User: My target is a bacterial PilZ domain-containing protein: MKVQLQQQSMRLRVDEEELAGLLAGESVENLTRFGGSGGWGVALSLHAGDQAVLLDGGTFCRLVLPRQAVELLAGRLPCRDGLGFGIALDDDSMLQLQFDVDVRDSMRQRGPQRRSEPAPE

My starting minibinder is: SPQFQRNIREFRRGLQEFEDRLEALEANPEEVTEEQLFDLWDFFMAIIKGAVKNFLGSENQEVKDLLEEEVRLFERFVKFYEKVKALQ

A model of the two together, with the target as the first chain:
Amino acid sequence: MKVQLQQQSMRLRVDEEELAGLLAGESVENLTRFGGSGGWGVALSLHAGDQAVLLDGGTFCRLVLPRQAVELLAGRLPCRDGLGFGIALDDDSMLQLQFDVDVRDSMRQRGPQRRSEPAPE
Amino acid sequence: SPQFQRNIREFRRGLQEFEDRLEALEANPEEVTEEQLFDLWDFFMAIIKGAVKNFLGSENQEVKDLLEEEVRLFERFVKFYEKVKALQ
Repeated sequence: MKVQLQQQSMRLRVDEEELAGLLAGESVENLTRFGGSGGWGVALSLHAGDQAVLLDGGTFCRLVLPRQAVELLAGRLPCRDGLGFGIALDDDSMLQLQFDVDVRDSMRQRGPQRRSEPAPE
Repeated sequence: SPQFQRNIREFRRGLQEFEDRLEALEANPEEVTEEQLFDLWDFFMAIIKGAVKNFLGSENQEVKDLLEEEVRLFERFVKFYEKVKALQ
């Protein structure tokens, strides 16, 4: 999973294999170790509710997205657009979260979307 | 089918065990560690994974009711996590 941070904005990008794992109930992680006890990480998983949630474990964030939203996105791949969420934090600030699927990987796995017919999904 | 009914009973039992463990932690919030919270979370994720495997796309009403219970328990856990975080 690729993670990009830009102030109060986080972007998560998964490939098709990682997406299939998420939809099957697995967690997808990005863990970077700095040696000793140092590190930073994000874990991504899905739940049956309709809201994005952040469980903060200090240097290891657990993000939980609505399953239905990710299922709908998967049904329309390949797609450049993803899902956007605003997560309210405990200090009344907001984390802007973007989730998407690597469009190049989707095109490799599914082929390009045809304009005159729905792509098989 | 007998397997489907066993899977429902297993899902219900898992959610009940999660609720019981959460209630035990809620009794003494100031004594709860992050390790205990994330161990309980990992247990909950295993329940969710099993439910996806066994019930994805099901229209069975008993499954729908249990998924609603899963959502309520998730929300209760998040509120409790925030409470514990605030005490530290």

Where does it sit?

Reply: Its second and third helices lie across target strands carrying His47, Val53, Leu55, Arg62 and Val64, and reach the target's Ala24, Gly25 and Glu26. All structures and binding effects here are computed from modelled interfaces, not measured.

User: Binder Val52, in helix 2, rests on target Ala24. Good or bad for binding: V52I?

Reply: Bad, by prediction, and no reliable pose emerges. Isoleucine may fit poorly because it adds bulk while staying branched beside the backbone.

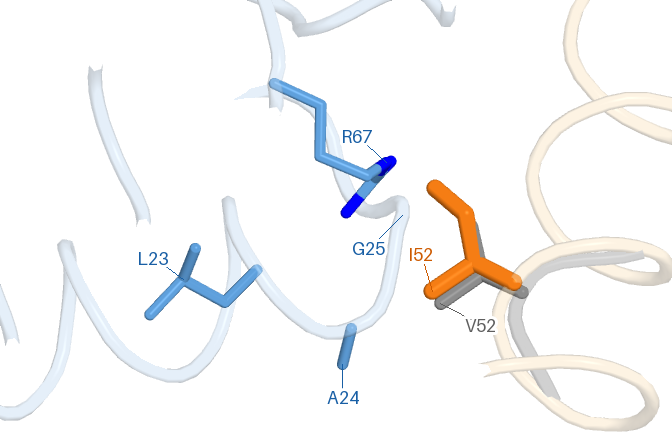
V52I overlaid on the earlier pose, old side chain gray and new orange, with target Ala24 and Arg67 in blue. Dashes in these pictures mark polar contacts in a single prediction; the text goes by what most predictions agree on, which may be fewer bonds.

User: Binder Phe74, in helix 3, contacts target His47, Val53 and Val64. I need a design at least as good as the running best. Does F74Y clear that bar?

Reply: No, it is predicted to fall short. Its placement is uncertain, but this largely nonpolar patch probably disfavors a hydroxyl.

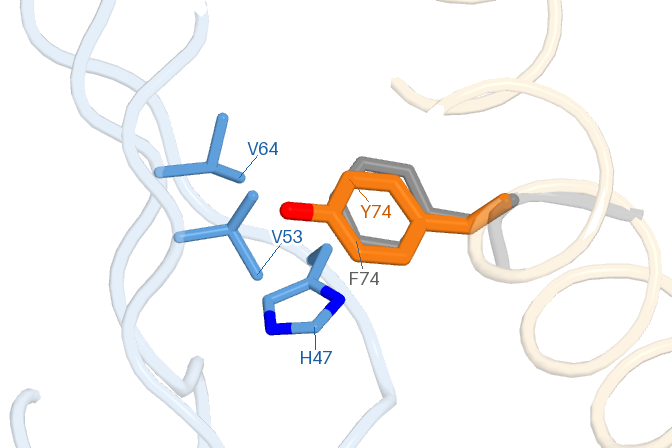
F74Y on the earlier pose, with target His47, Val53 and Val64.

User: Binder Lys49, in helix 2, touches target Gly25 and forms a salt bridge with target Glu26. Where does K49F land relative to the running best?

Reply: Far below it, with no dependable pose predicted. A bulky, uncharged ring likely suits this acidic loop poorly.

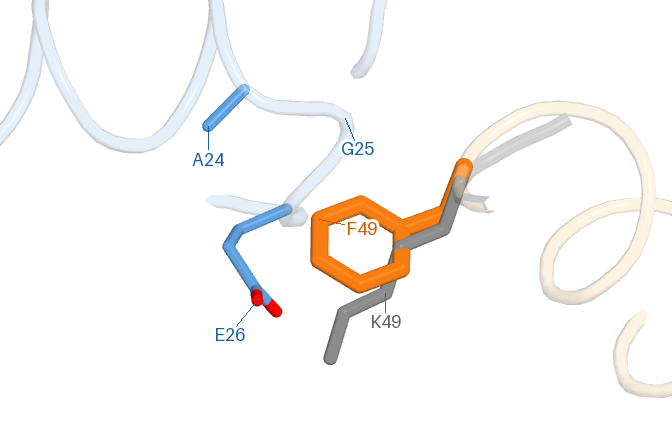
K49F on the earlier pose, with target Gly25 and Glu26.

User: Binder Trp41, in helix 2, covers target Leu55, Arg62 and Val64. In helix 3, Glu70 grazes target Ala48, and Phe77 target Leu55. Would W41Y, E70K and F77M together help or hurt?

Reply: Hurt badly, the predictions say. No clear pose forms, and no single replacement can be blamed.

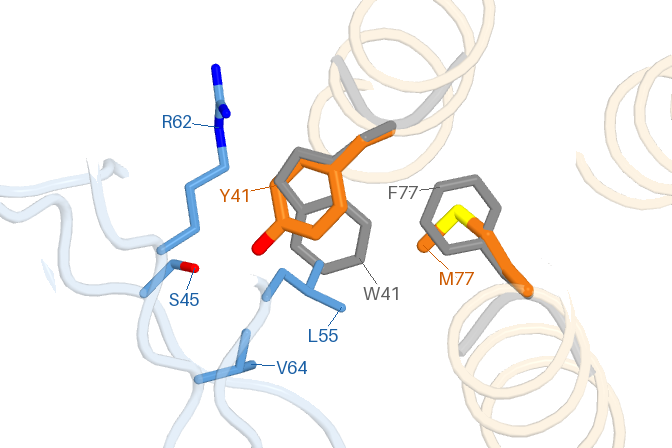
W41Y and F77M on the earlier pose, with target Leu55, Arg62 and Val64.

User: Binder Val78, in helix 3, meets target Val53 and Leu55. How's binding affected by V78Y?

Reply: Very negatively, by prediction. The binder finds no convincing position, perhaps because tyrosine is too large here.

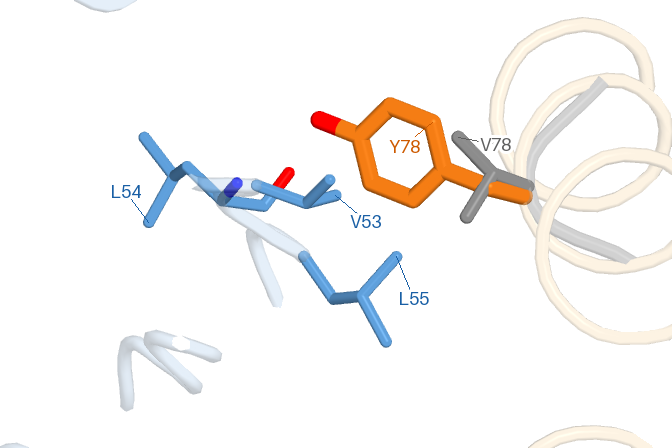
V78Y on the earlier pose, with target Val53 and Leu55.

User: Binder Ile48, in helix 2, only brushes target Leu46 and Arg67. Good or bad for binding: I48Y?

Reply: Good, by a large predicted margin, so this becomes the running best. Tyr48 lies against target Leu46 and His47, while binder Phe38 and Phe77 settle onto target Leu55. The ring probably fills space that isoleucine leaves empty.

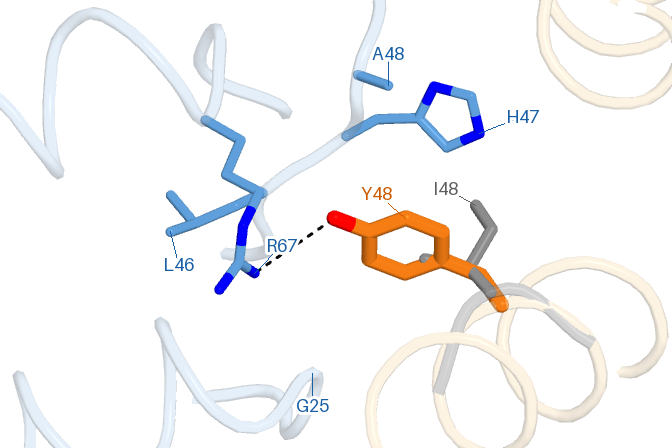
I48Y with target Leu46, His47 and Arg67.

User: Binder Phe38, in helix 2, contacts target Leu55, Asp56, Gly57 and Arg62. Does F38K at least match the running best?

Reply: No, it is predicted to fall far short, without a trustworthy pose. Losing the ring and bringing positive charge near target Arg62 may both cost it.

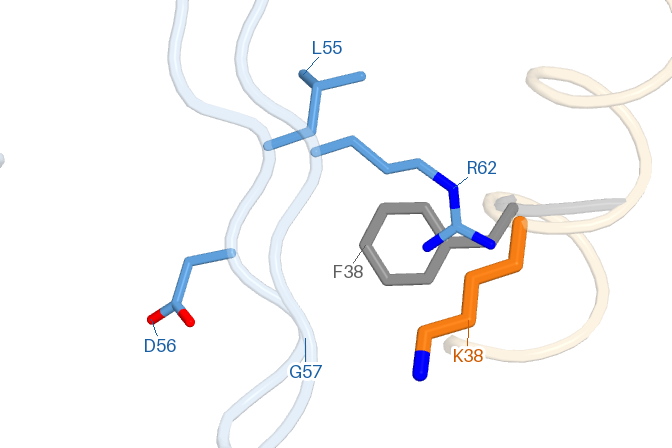
F38K on the earlier pose, with target Leu55, Gly57 and Arg62.

User: Binder Trp41 still covers target Leu55, Arg62 and Val64. Where does W41F land?

Reply: Above the running best in the predictions, so it is kept. Phe41 holds the same partners, and binder Tyr48 and Val71 gain target Gly25 and Gly49, respectively. Binder Phe38 loses some packing, and binder Asp42 its salt bridge to target Arg62. The smaller ring may let the helices seat better overall.

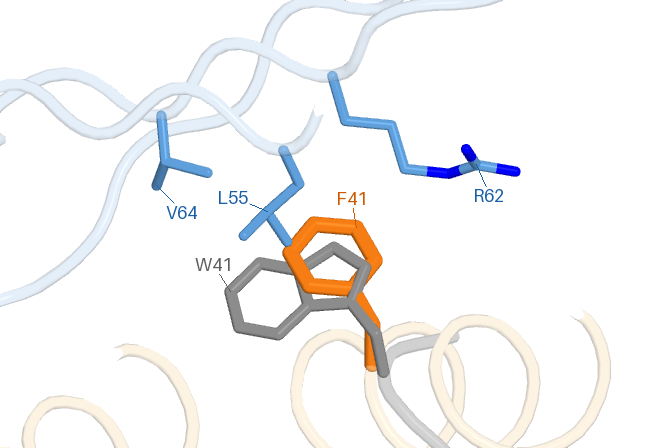
W41F with target Leu55, Arg62 and Val64.

User: Binder Tyr48 now contacts target Gly25, Leu46 and His47 and hydrogen-bonds to target Arg67. Binder loop residue Leu56 skims target Arg67 and Glu71, and binder Glu70 skims target Ala48. Would Y48F, L56V and E70K help or hurt?

Reply: Hurt greatly, as computed. Phe48 keeps its packing and adds target Ala48 and Arg67, but cannot hydrogen-bond. Val56 and Lys70 make only glancing contact. The missing hydroxyl may contribute, though its effect isn't isolated.

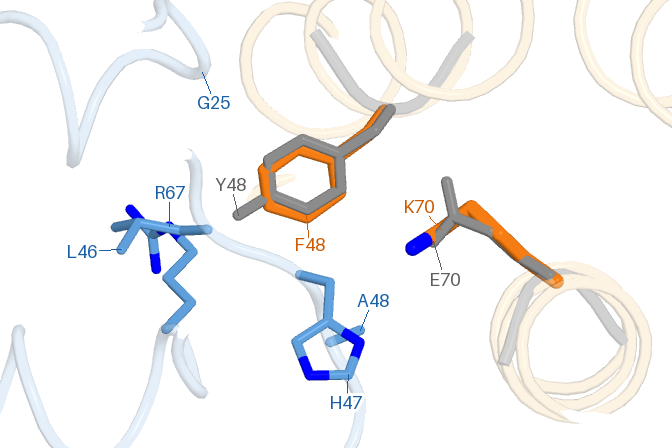
Y48F and E70K with target His47, Ala48 and Arg67.

User: Binder Phe41 covers target Leu55, Arg62 and Val64, and binder Lys49 touches target Gly25. Tyr81, in helix 3, meets target Leu55 and hydrogen-bonds to target Asp56's backbone. How's binding affected by F41Y, K49N and Y81F?

Reply: Very negatively, by prediction. With the pose unresolved, contacts cannot show which replacement matters.

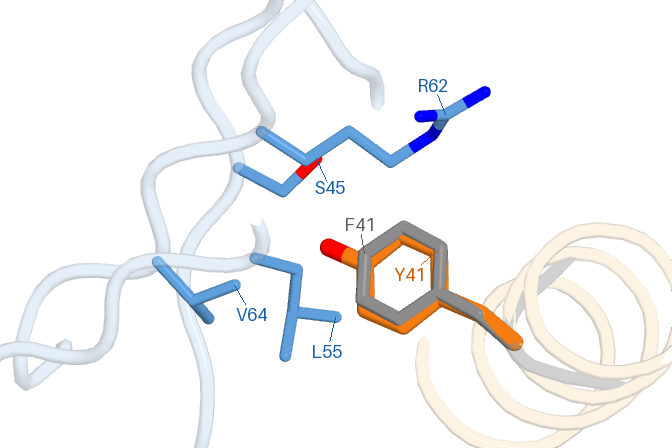
F41Y on the earlier pose, with target Leu55, Arg62 and Val64.

User: Take binder Tyr81 alone, with those contacts to target Leu55 and Asp56. Good or bad for binding: Y81F?

Reply: Very bad, as modelled, with no settled pose. In this sequence, the hydrogen bond may help anchor helix 3.

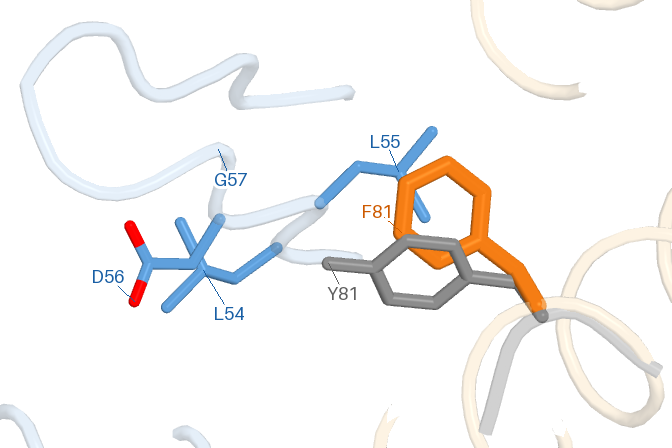
Y81F on the earlier pose, with target Leu55 and Asp56.

User: Binder Leu67 and Glu82, in helix 3, lack steady target contacts, while Tyr81 holds target Leu55 and Asp56. Does a design with L67V, Y81F and E82H at least match the running best?

Reply: Yes, it is predicted to surpass it, and all three carry forward. Phe81 keeps target Leu55 without the hydrogen bond, Val67 grazes target Ala48, and His82 grazes target Leu54. Binder Phe38 and Val78 gain packing against target Leu55. Since Y81F alone fares badly, one or both companions apparently compensate.

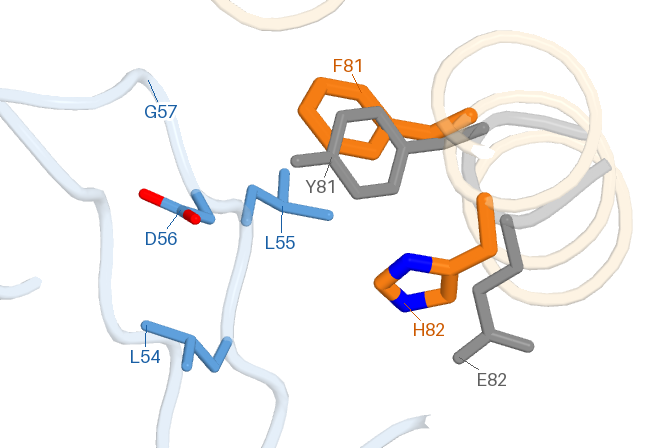
Y81F and E82H with target Leu54, Leu55 and Asp56.

User: Binder Phe74 now rests on target His47 and Val64. Where does F74Y land against this running best?

Reply: Far below it, by prediction. The pose shifts, Tyr74 loses target Val64, binder Tyr48 loses its hydrogen bond, and binder Val71 leaves target Ala48 and Gly49. Again, the hydroxyl seems hard to accommodate.

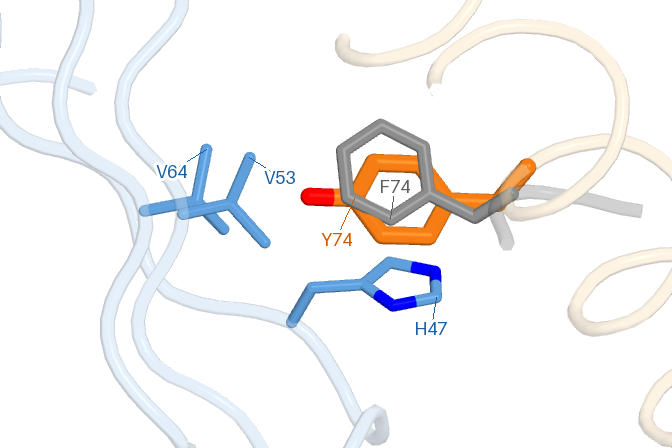
F74Y with target His47, Val53 and Val64.

User: In the binder's loop, Leu56 leans on target Arg67 and Ser58 brushes target Glu121. Binder Glu70 grazes target Ala48. Would L56D, S58R and E70V help or hurt?

Reply: Hurt, as computed. Binder Asp56 forms a salt bridge with target Arg67 but sits near target Glu71, whose like charge may offset the gain. Arg58 and Val70 find no lasting partner, and binder Tyr48 loses target Gly25 and its hydrogen bond. These effects can't be separated.

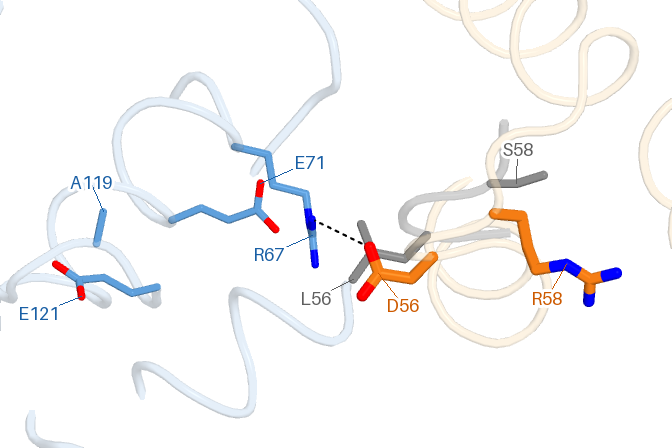
L56D and S58R with target Arg67, Glu71 and Glu121.

User: Binder Phe4, in helix 1, contacts target Glu121, Lys49 touches target Gly25, and Val78 meets target Val53 and Leu55. How's binding affected by F4R, K49V and V78I?

Reply: Negatively, by prediction. Arg4 makes no steady contact, while Val49 and Ile78 keep the old partners. The contacts don't single out a cause.

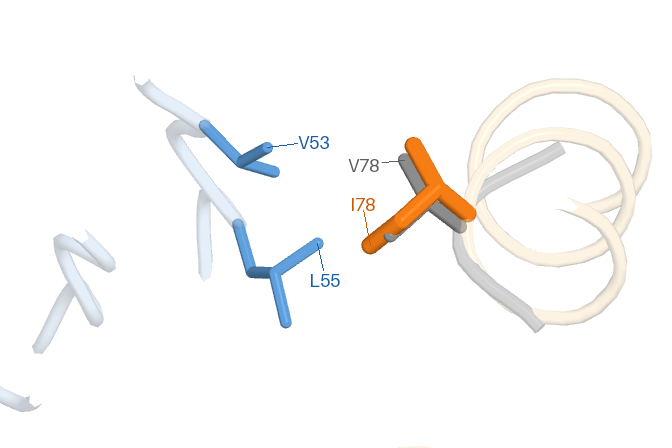
V78I with target Val53 and Leu55.

User: Binder Val52 now touches target Ala24 and Arg67. Good or bad for binding: V52L?

Reply: Neither, as predicted, so the running best stays. Leu52 keeps both partners, perhaps fitting because it branches farther out than isoleucine. Binder Tyr48 loses its hydrogen bond, suggesting that bond isn't always essential.

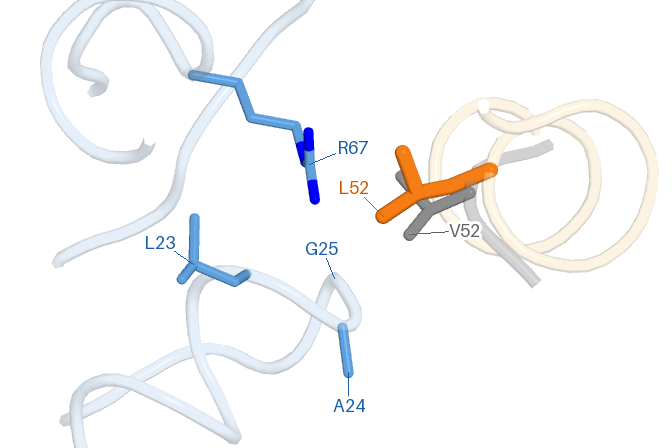
V52L with target Ala24 and Arg67.

User: Which design is best overall?

Reply: The one carrying W41F, I48Y, L67V, Y81F and E82H, predicted to bind far better than the start: SPQFQRNIREFRRGLQEFEDRLEALEANPEEVTEEQLFDLFDFFMAIYKGAVKNFLGSENQEVKDLVEEEVRLFERFVKFFHKVKALQ

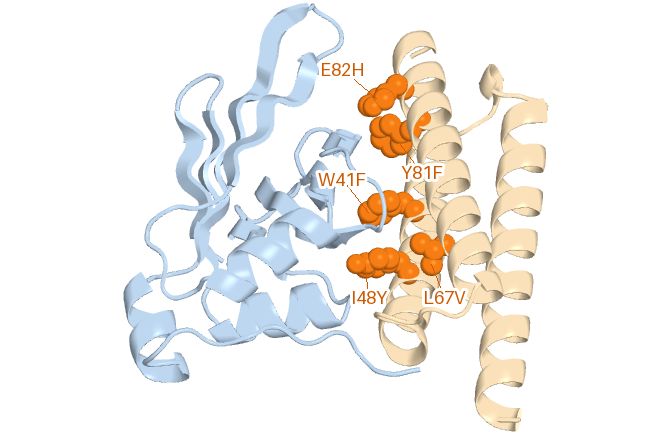
The final complex, target pale blue and binder pale orange, with side chains that differ from the start as orange spheres.

User: What does this target want from a binder?

Reply: The predictions favor an aromatic face over the target's strands. Binder Phe38 and Phe41 cover target Leu55 and Arg62, binder Phe74 covers target His47 and Val64, and binder Tyr48 lies along target Leu46 and His47.

Around those rings, they favor compact valines at binder positions 71 and 78, valine or leucine at 52, and keeping Lys49 and Leu56. Position 81 suits tyrosine, with phenylalanine favored only alongside L67V and E82H, a design in which binder Lys85 hydrogen-bonds to target Asp56's backbone.

They argue against lysine at binder position 38, phenylalanine at 49, isoleucine at 52, and tyrosine at 74 or 78.